Target, a DUF551 domain-containing protein: MIECMRTVARKPEFGRWIPVSERLPDPETEVLITARRKYKSGRCVDTITTALYEDGNISERDSCWNWVDIDGEYDEENDCYIVPEGWWENRHFNPDEVYNNLVDDEVIAWMPLPEPYRESEEK

Starting binder, a nanobody: QVQLQESGGGLVQPGGSLRLSCAASGFTEDINALRWYRQAPGEEREFVAFIKWSGDRTNYADSVKGRFTISRDNGKNTLYLQMNSLKPEDTAVYFCVAETYSYSYSWGQGTQVTVSS

The two are predicted to dock like this:
Amino acid sequence: MIECMRTVARKPEFGRWIPVSERLPDPETEVLITARRKYKSGRCVDTITTALYEDGNISERDSCWNWVDIDGEYDEENDCYIVPEGWWENRHFNPDEVYNNLVDDEVIAWMPLPEPYRESEEK
Amino acid sequence: QVQLQESGGGLVQPGGSLRLSCAASGFTEDINALRWYRQAPGEEREFVAFIKWSGDRTNYADSVKGRFTISRDNGKNTLYLQMNSLKPEDTAVYFCVAETYSYSYSWGQGTQVTVSS
Repeated sequence: MIECMRTVARKPEFGRWIPVSERLPDPETEVLITARRKYKSGRCVDTITTALYEDGNISERDSCWNWVDIDGEYDEENDCYIVPEGWWENRHFNPDEVYNNLVDDEVIAWMPLPEPYRESEEK
Repeated sequence: QVQLQESGGGLVQPGGSLRLSCAASGFTEDINALRWYRQAPGEEREFVAFIKWSGDRTNYADSVKGRFTISRDNGKNTLYLQMNSLKPEDTAVYFCVAETYSYSYSWGQGTQVTVSS
């Protein structure tokens, strides 16, 4: 059996991966993730995408993302739908379709996003 | 590589039912999601239904909610679209579309559904 890659991390800072086993990011914080897909052959493929971790406590109404048809649980007391716990990415299918995709692969590590490019710093 | 073949189209009267099938073959363990789209003559392709291949999540276009049901059979790598209470405006070529985890897409060749008295 071919075993997927591992890594040992030091105290993280931007540009370094944080294993999910060490800690999760705060909910509602978009980060880079490494997701691992294991095939029947035992081969693993690691991919990188941006994702948002949700802990199951934020409503669709209050979230920083636009949530569409994700089958969230209804919170009767607050008359709102709750985003299910998990790692979520936005996928594009043709130019006008974006949908919220629950990441099925194992998320093994995450990293904070860099600050946006600024002309005053880099031209 | 994922290949898709639709079947089950045909002529049906208004109010009738039809079940479409989409057989997936090739590297099907890469499938993230599957969709049905349709296209009537002279129209743009229209989203009909969506299913996550690994889970239970489904979505439908408003025009078909309550009448159409998307489902799957993992044992056969087959996607279904159960169409009930069919209307003339459901007449179209219906396409199955696979989206992989690597953001590639495969379209079937389509199957014709005609709803007419």

The site lies mostly on target strands, where Phe93 and Tyr99 offer aromatic surfaces and Arg37 and Arg91 bring positive charge. Target loops add the acidic Asp69, Asp71 and Asp104. The nanobody engages with all three binding loops (CDR1 to CDR3) and part of its framework. Numbering is sequential along each chain, without an antibody scheme.

All structures are predictions, and effects on binding are computed from their interfaces, not measured.

## Round 1: position 52

Replacing CDR2 lysine 52 with threonine ranks far worse than the parent, the best design so far. The lysine forms a salt bridge with target Asp104 and hydrogen bonds to target Asn101 and the Leu102 backbone. The variant cannot be placed reliably, but short, neutral threonine probably lacks the necessary reach and charge.

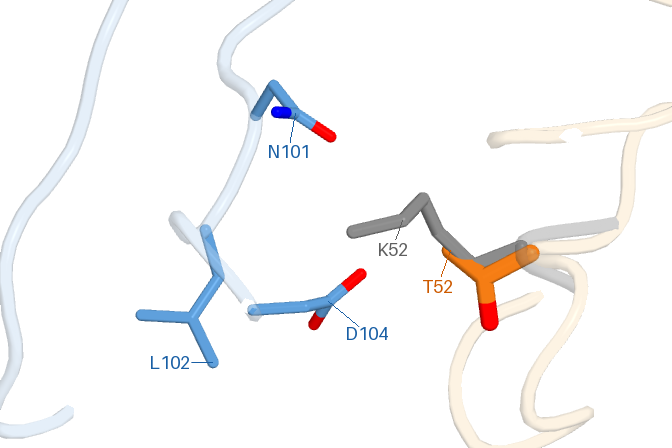
Lysine 52 to threonine, overlaid on the parent's pose, with the old side chain gray, the new one orange, and target Asn101, Leu102 and Asp104 blue. Throughout, dashed lines are the polar contacts of just the one model drawn; some don't hold up in repeat predictions, and the text doesn't count them.

## Round 2: positions 57 and 103

Arginine 57 to isoleucine, with tyrosine 103 to valine, scores far below the parent. The CDR2 arginine hydrogen bonds to the target backbone at Val68, Asp69 and Asn100, while the CDR3 tyrosine bonds to target Glu89. Neither new side chain can form such bonds, so either replacement could explain why no dependable complex emerges.

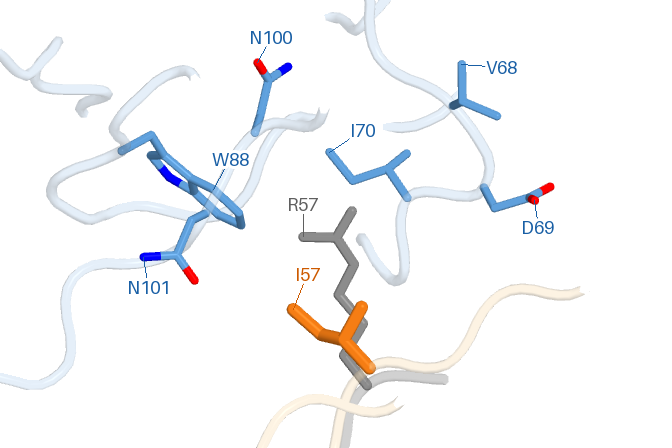
Arginine 57 to isoleucine near target Val68, Asp69, Ile70 and Asn100.

## Round 3: position 52

Lysine 52 to histidine is predicted to weaken binding greatly, and the binder's placement becomes uncertain. Histidine is shorter than lysine and mostly uncharged. Together with the threonine result, this suggests that target Asp104 favors a long, positive partner here.

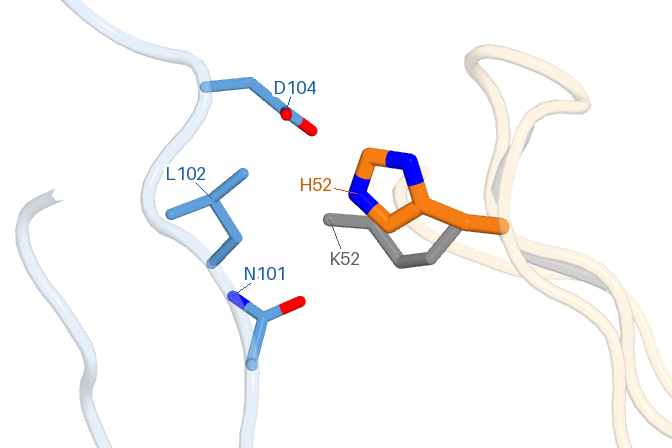
Lysine 52 to histidine on the parent's pose, beside target Asn101, Leu102 and Asp104.

## Round 4: positions 32 and 101

Asparagine 32 to threonine and tyrosine 101 to glutamate together rank far worse, yielding no trustworthy arrangement. In the parent, the CDR1 asparagine hydrogen bonds to target Tyr99, and the CDR3 tyrosine lies against target Arg37 and Asp104. Glutamate removes that ring and may repel the aspartate, though its effect is not isolated.

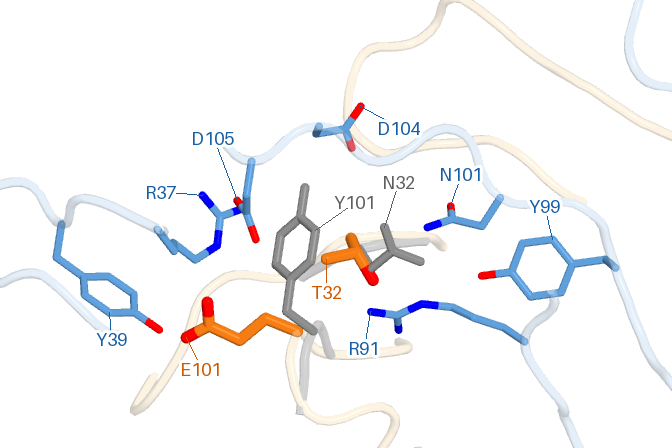
Asparagine 32 to threonine and tyrosine 101 to glutamate on the parent's pose, with target Arg37, Tyr99 and Asp104.

## Round 5: positions 32 and 103

Asparagine 32 to phenylalanine, with tyrosine 103 to glutamate, scores above the parent. Phenylalanine trades the hydrogen bond to target Tyr99 for packing against target Arg91 and Asn101. Glutamate gives up the bond to target Glu89, stays against Arg91 and bonds to the target's His92 backbone.

An aromatic face and a negative charge both plausibly suit the arginine, apparently outweighing contacts lost at binder Phe27 and Glu29. Neither replacement can be credited alone, and both carry forward.

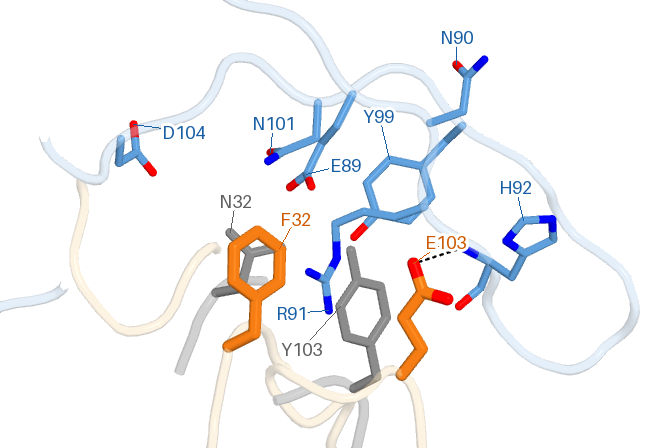
Asparagine 32 to phenylalanine and tyrosine 103 to glutamate around target Arg91, His92 and Asn101.

## Round 6: position 105

Tyrosine 105 to valine is predicted to stabilize the complex. This CDR3 tyrosine touches target Phe93 and Asn94, whereas valine touches only Phe93. A compact hydrophobic group seems sufficient, although the contacts do not explain the gain. Valine joins the parent.

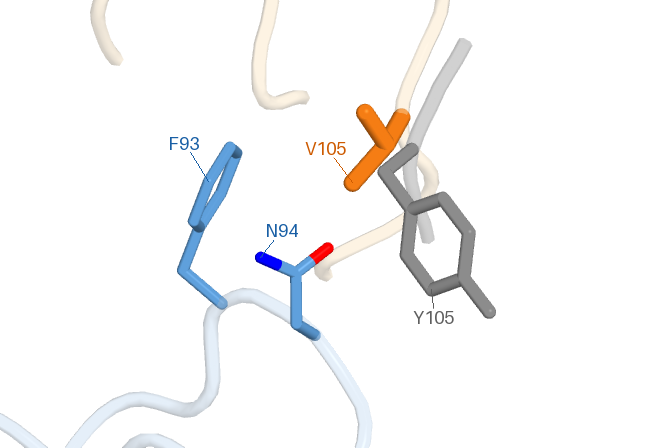
Tyrosine 105 to valine beside target Phe93 and Asn94.

## Round 7: positions 54 and 103

Serine 54 to tyrosine plus glutamate 103 to arginine ranks far worse. The serine only grazes target Asp104, and the tyrosine rests on target Arg37. The new arginine forms a salt bridge with target Glu89 but sits near positive target Arg91, which loses its hydrogen bond to the binder's Tyr101 backbone. Repulsion is a plausible cause, though position 54 may contribute.

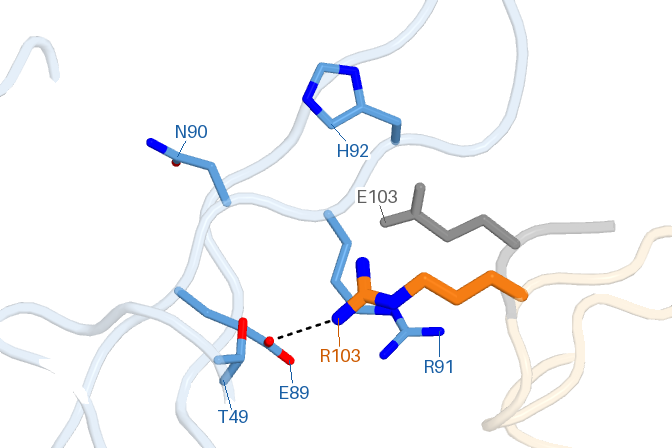
Glutamate 103 to arginine near target Glu89, Arg91 and His92.

## Round 8: positions 56 and 59

Aspartate 56 to serine and asparagine 59 to lysine are together predicted to strengthen binding. Position 56, previously without a lasting contact, now hydrogen bonds to target Asp104. Lysine turns a marginal contact with target Asp69 into a salt bridge. Both replacements make CDR2 more positive, which probably suits these acidic loops, and both are kept.

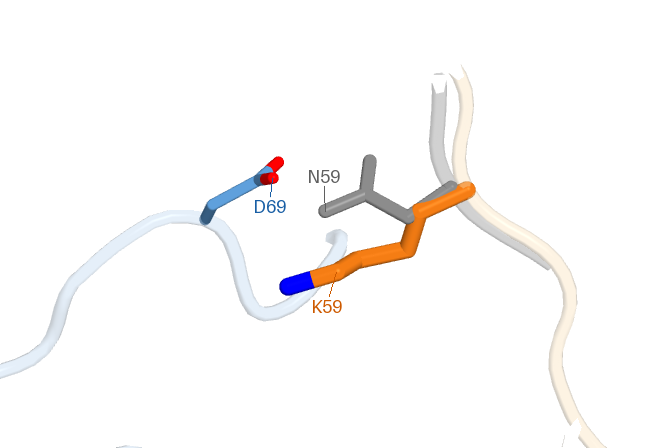
Asparagine 59 to lysine beside target Asp69.

## Round 9: positions 32 and 50

With phenylalanine 32 to leucine and phenylalanine 50 to tyrosine, the design scores far below the parent. Leucine keeps contact with target Arg91 but loses target Asn101. At CDR2 position 50, packing against target Tyr99 dwindles to a light touch, perhaps because the added hydroxyl fits poorly. The hydrogen bond and salt bridge gained in round 8 also disappear.

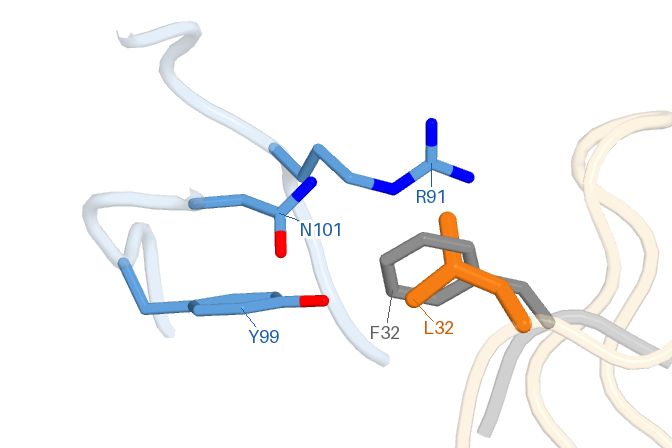
Phenylalanine 32 to leucine with target Arg91, Tyr99 and Asn101.

## Round 10: position 103

On its own, glutamate 103 to arginine is predicted to destabilize the complex greatly. Arginine still lies against target Arg91, now pairing like charges, and the bond to the target's His92 backbone is gone. Binder Tyr101 again loses its backbone bond to Arg91. This supports repulsion as an explanation for round 7.

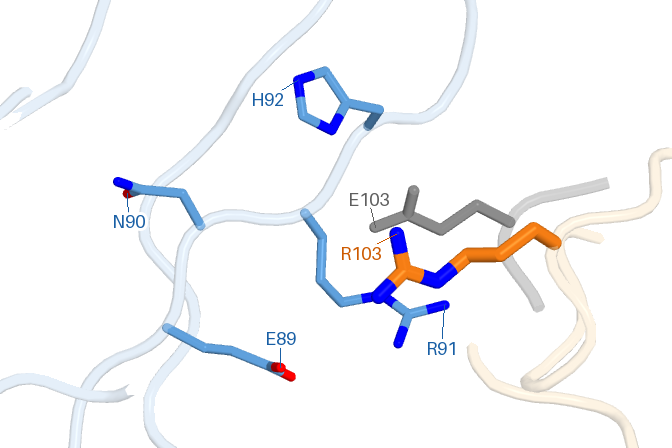
Glutamate 103 to arginine among target Glu89, Asn90, Arg91 and His92.

## Round 11: positions 32 and 57

Phenylalanine 32 to leucine, with arginine 57 to asparagine, ranks worse. Leucine again misses target Asn101. In the current parent, the arginine forms salt bridges with target Asp69 and Asp71 and leans on target Ile70, while asparagine only brushes Asp71. Lost charge pairing and reduced packing may both matter.

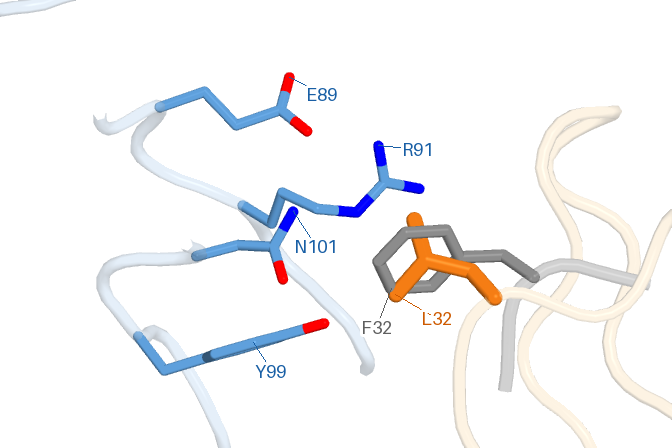
Phenylalanine 32 to leucine near target Glu89, Arg91, Tyr99 and Asn101.

## Round 12: positions 32 and 50

Phenylalanine 32 to leucine and phenylalanine 50 to isoleucine score far below the parent. Leucine retains only target Arg91, and isoleucine loses the packing on target Tyr99. Binder Arg57 also loses its salt bridge to target Asp71. Smaller aliphatic groups probably cover this surface less well than rings, though leucine's own share remains unresolved.

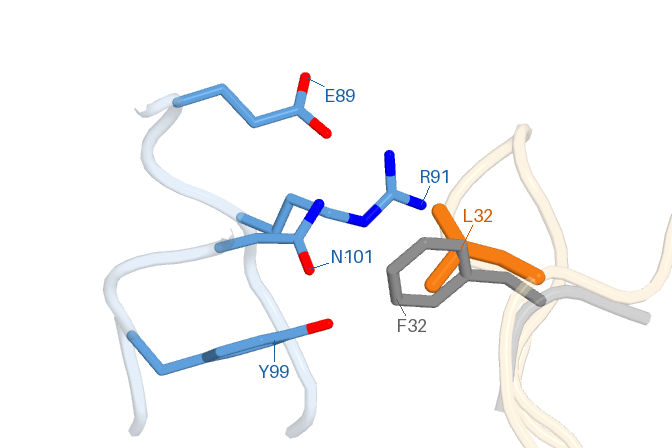
Phenylalanine 32 to leucine beside target Arg91, Tyr99 and Asn101.

## Round 13: positions 32 and 105

Phenylalanine 32 to asparagine and valine 105 to tyrosine, both returns to starting residues, are predicted to weaken binding sharply. The parent's phenylalanine covers target Arg91 and Asn101, and its valine meets target Phe93. The result agrees with rounds 5 and 6, but the variant's structure is too uncertain to show what changes.

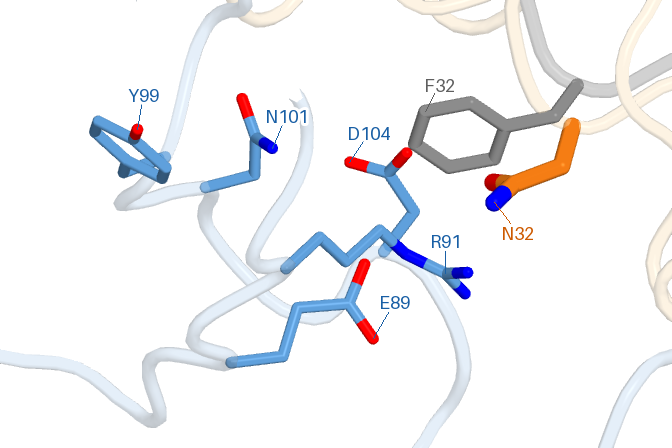
Phenylalanine 32 to asparagine with target Arg91, Tyr99 and Asn101.

## Round 14: positions 99 and 103

Glutamate 99 to lysine, with glutamate 103 to glycine, ranks far worse and gives no reliable placement. Binder Glu99 forms a salt bridge with target Arg91 and a hydrogen bond to target Tyr99, while binder Glu103 also flanks Arg91. Reversing one charge and removing the other probably makes CDR3 inhospitable to that arginine.

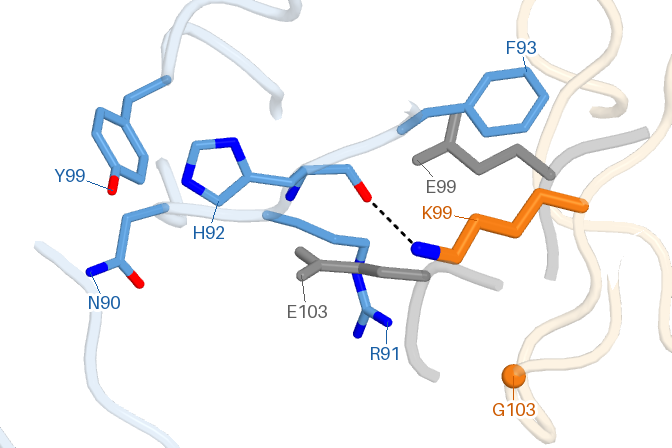
Glutamate 99 to lysine and glutamate 103 to glycine near target Arg91, His92, Phe93 and Tyr99.

## Round 15: position 101

Tyrosine 101 to aspartate scores far below the parent, leaving the binding geometry unresolved. The tyrosine rests on target Arg37 and bonds through its backbone to target Arg91. Although aspartate could attract either arginine, this position seems to need the ring's broad surface more than a negative charge.

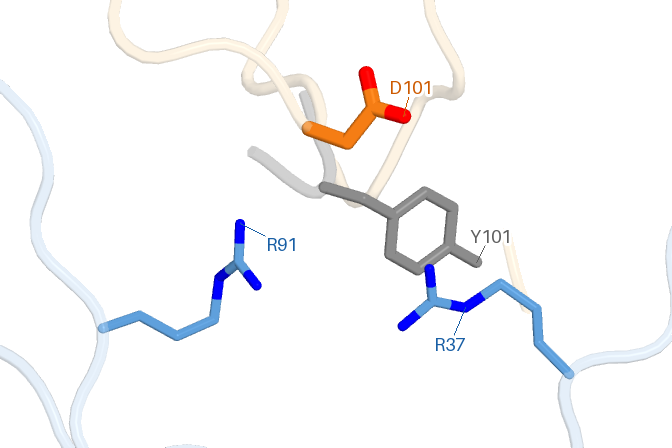
Tyrosine 101 to aspartate on the parent's pose, with target Arg37 and Arg91.

## Round 16: positions 32 and 101

Phenylalanine 32 to methionine plus tyrosine 101 to aspartate is predicted to destabilize the complex severely. The rings that meet target Arg91, Asn101 and Arg37 are removed, and no credible arrangement is found. Since aspartate alone already ranks far worse, this says little about methionine.

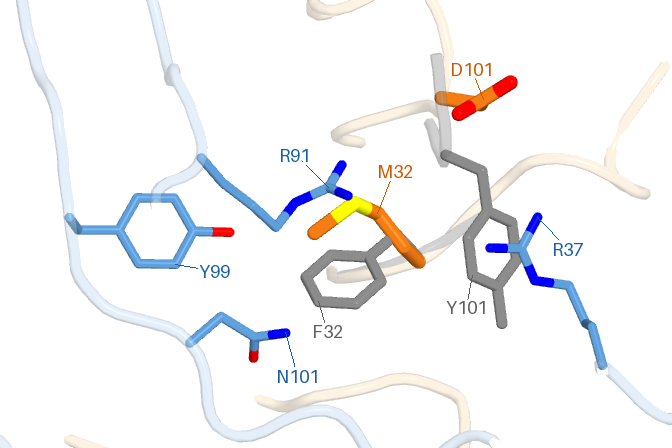
Phenylalanine 32 to methionine and tyrosine 101 to aspartate on the parent's pose, near target Arg37, Arg91 and Asn101.

## Final design

The best design comes from round 8 and ranks far better than the start. It carries the new Phe32, Ser56, Lys59, Glu103 and Val105, and its interface is predicted with confidence.

Final sequence: QVQLQESGGGLVQPGGSLRLSCAASGFTEDIFALRWYRQAPGEEREFVAFIKWSGSRTKYADSVKGRFTISRDNGKNTLYLQMNSLKPEDTAVYFCVAETYSESVSWGQGTQVTVSS

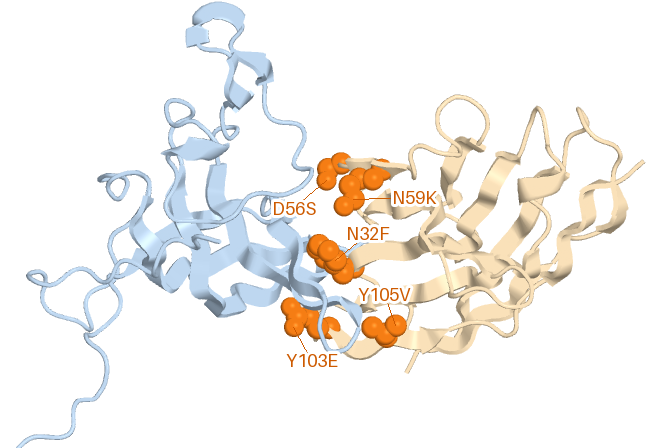
The final complex, with the target pale blue, the binder pale orange and the changed side chains as orange spheres.

## What the predictions favor

Around target Arg91, the predictions favor acidic binder residues at 99 and 103 and phenylalanine at 32. Toward the target's acidic loops, they favor long, positive side chains at binder positions 52, 57 and 59, with serine at 56. Packing comes from binder Tyr101 on target Arg37, binder Phe50 on target Tyr99, and compact binder Val105 on target Phe93.

Single replacements support the preferences at 52, 101, 103 and 105, while the others rest on paired changes. The predictions argue against positive charge at binder positions 99 or 103, acids at 101, shorter neutral residues at 52 or 57, and giving up phenylalanine at 32 or 50.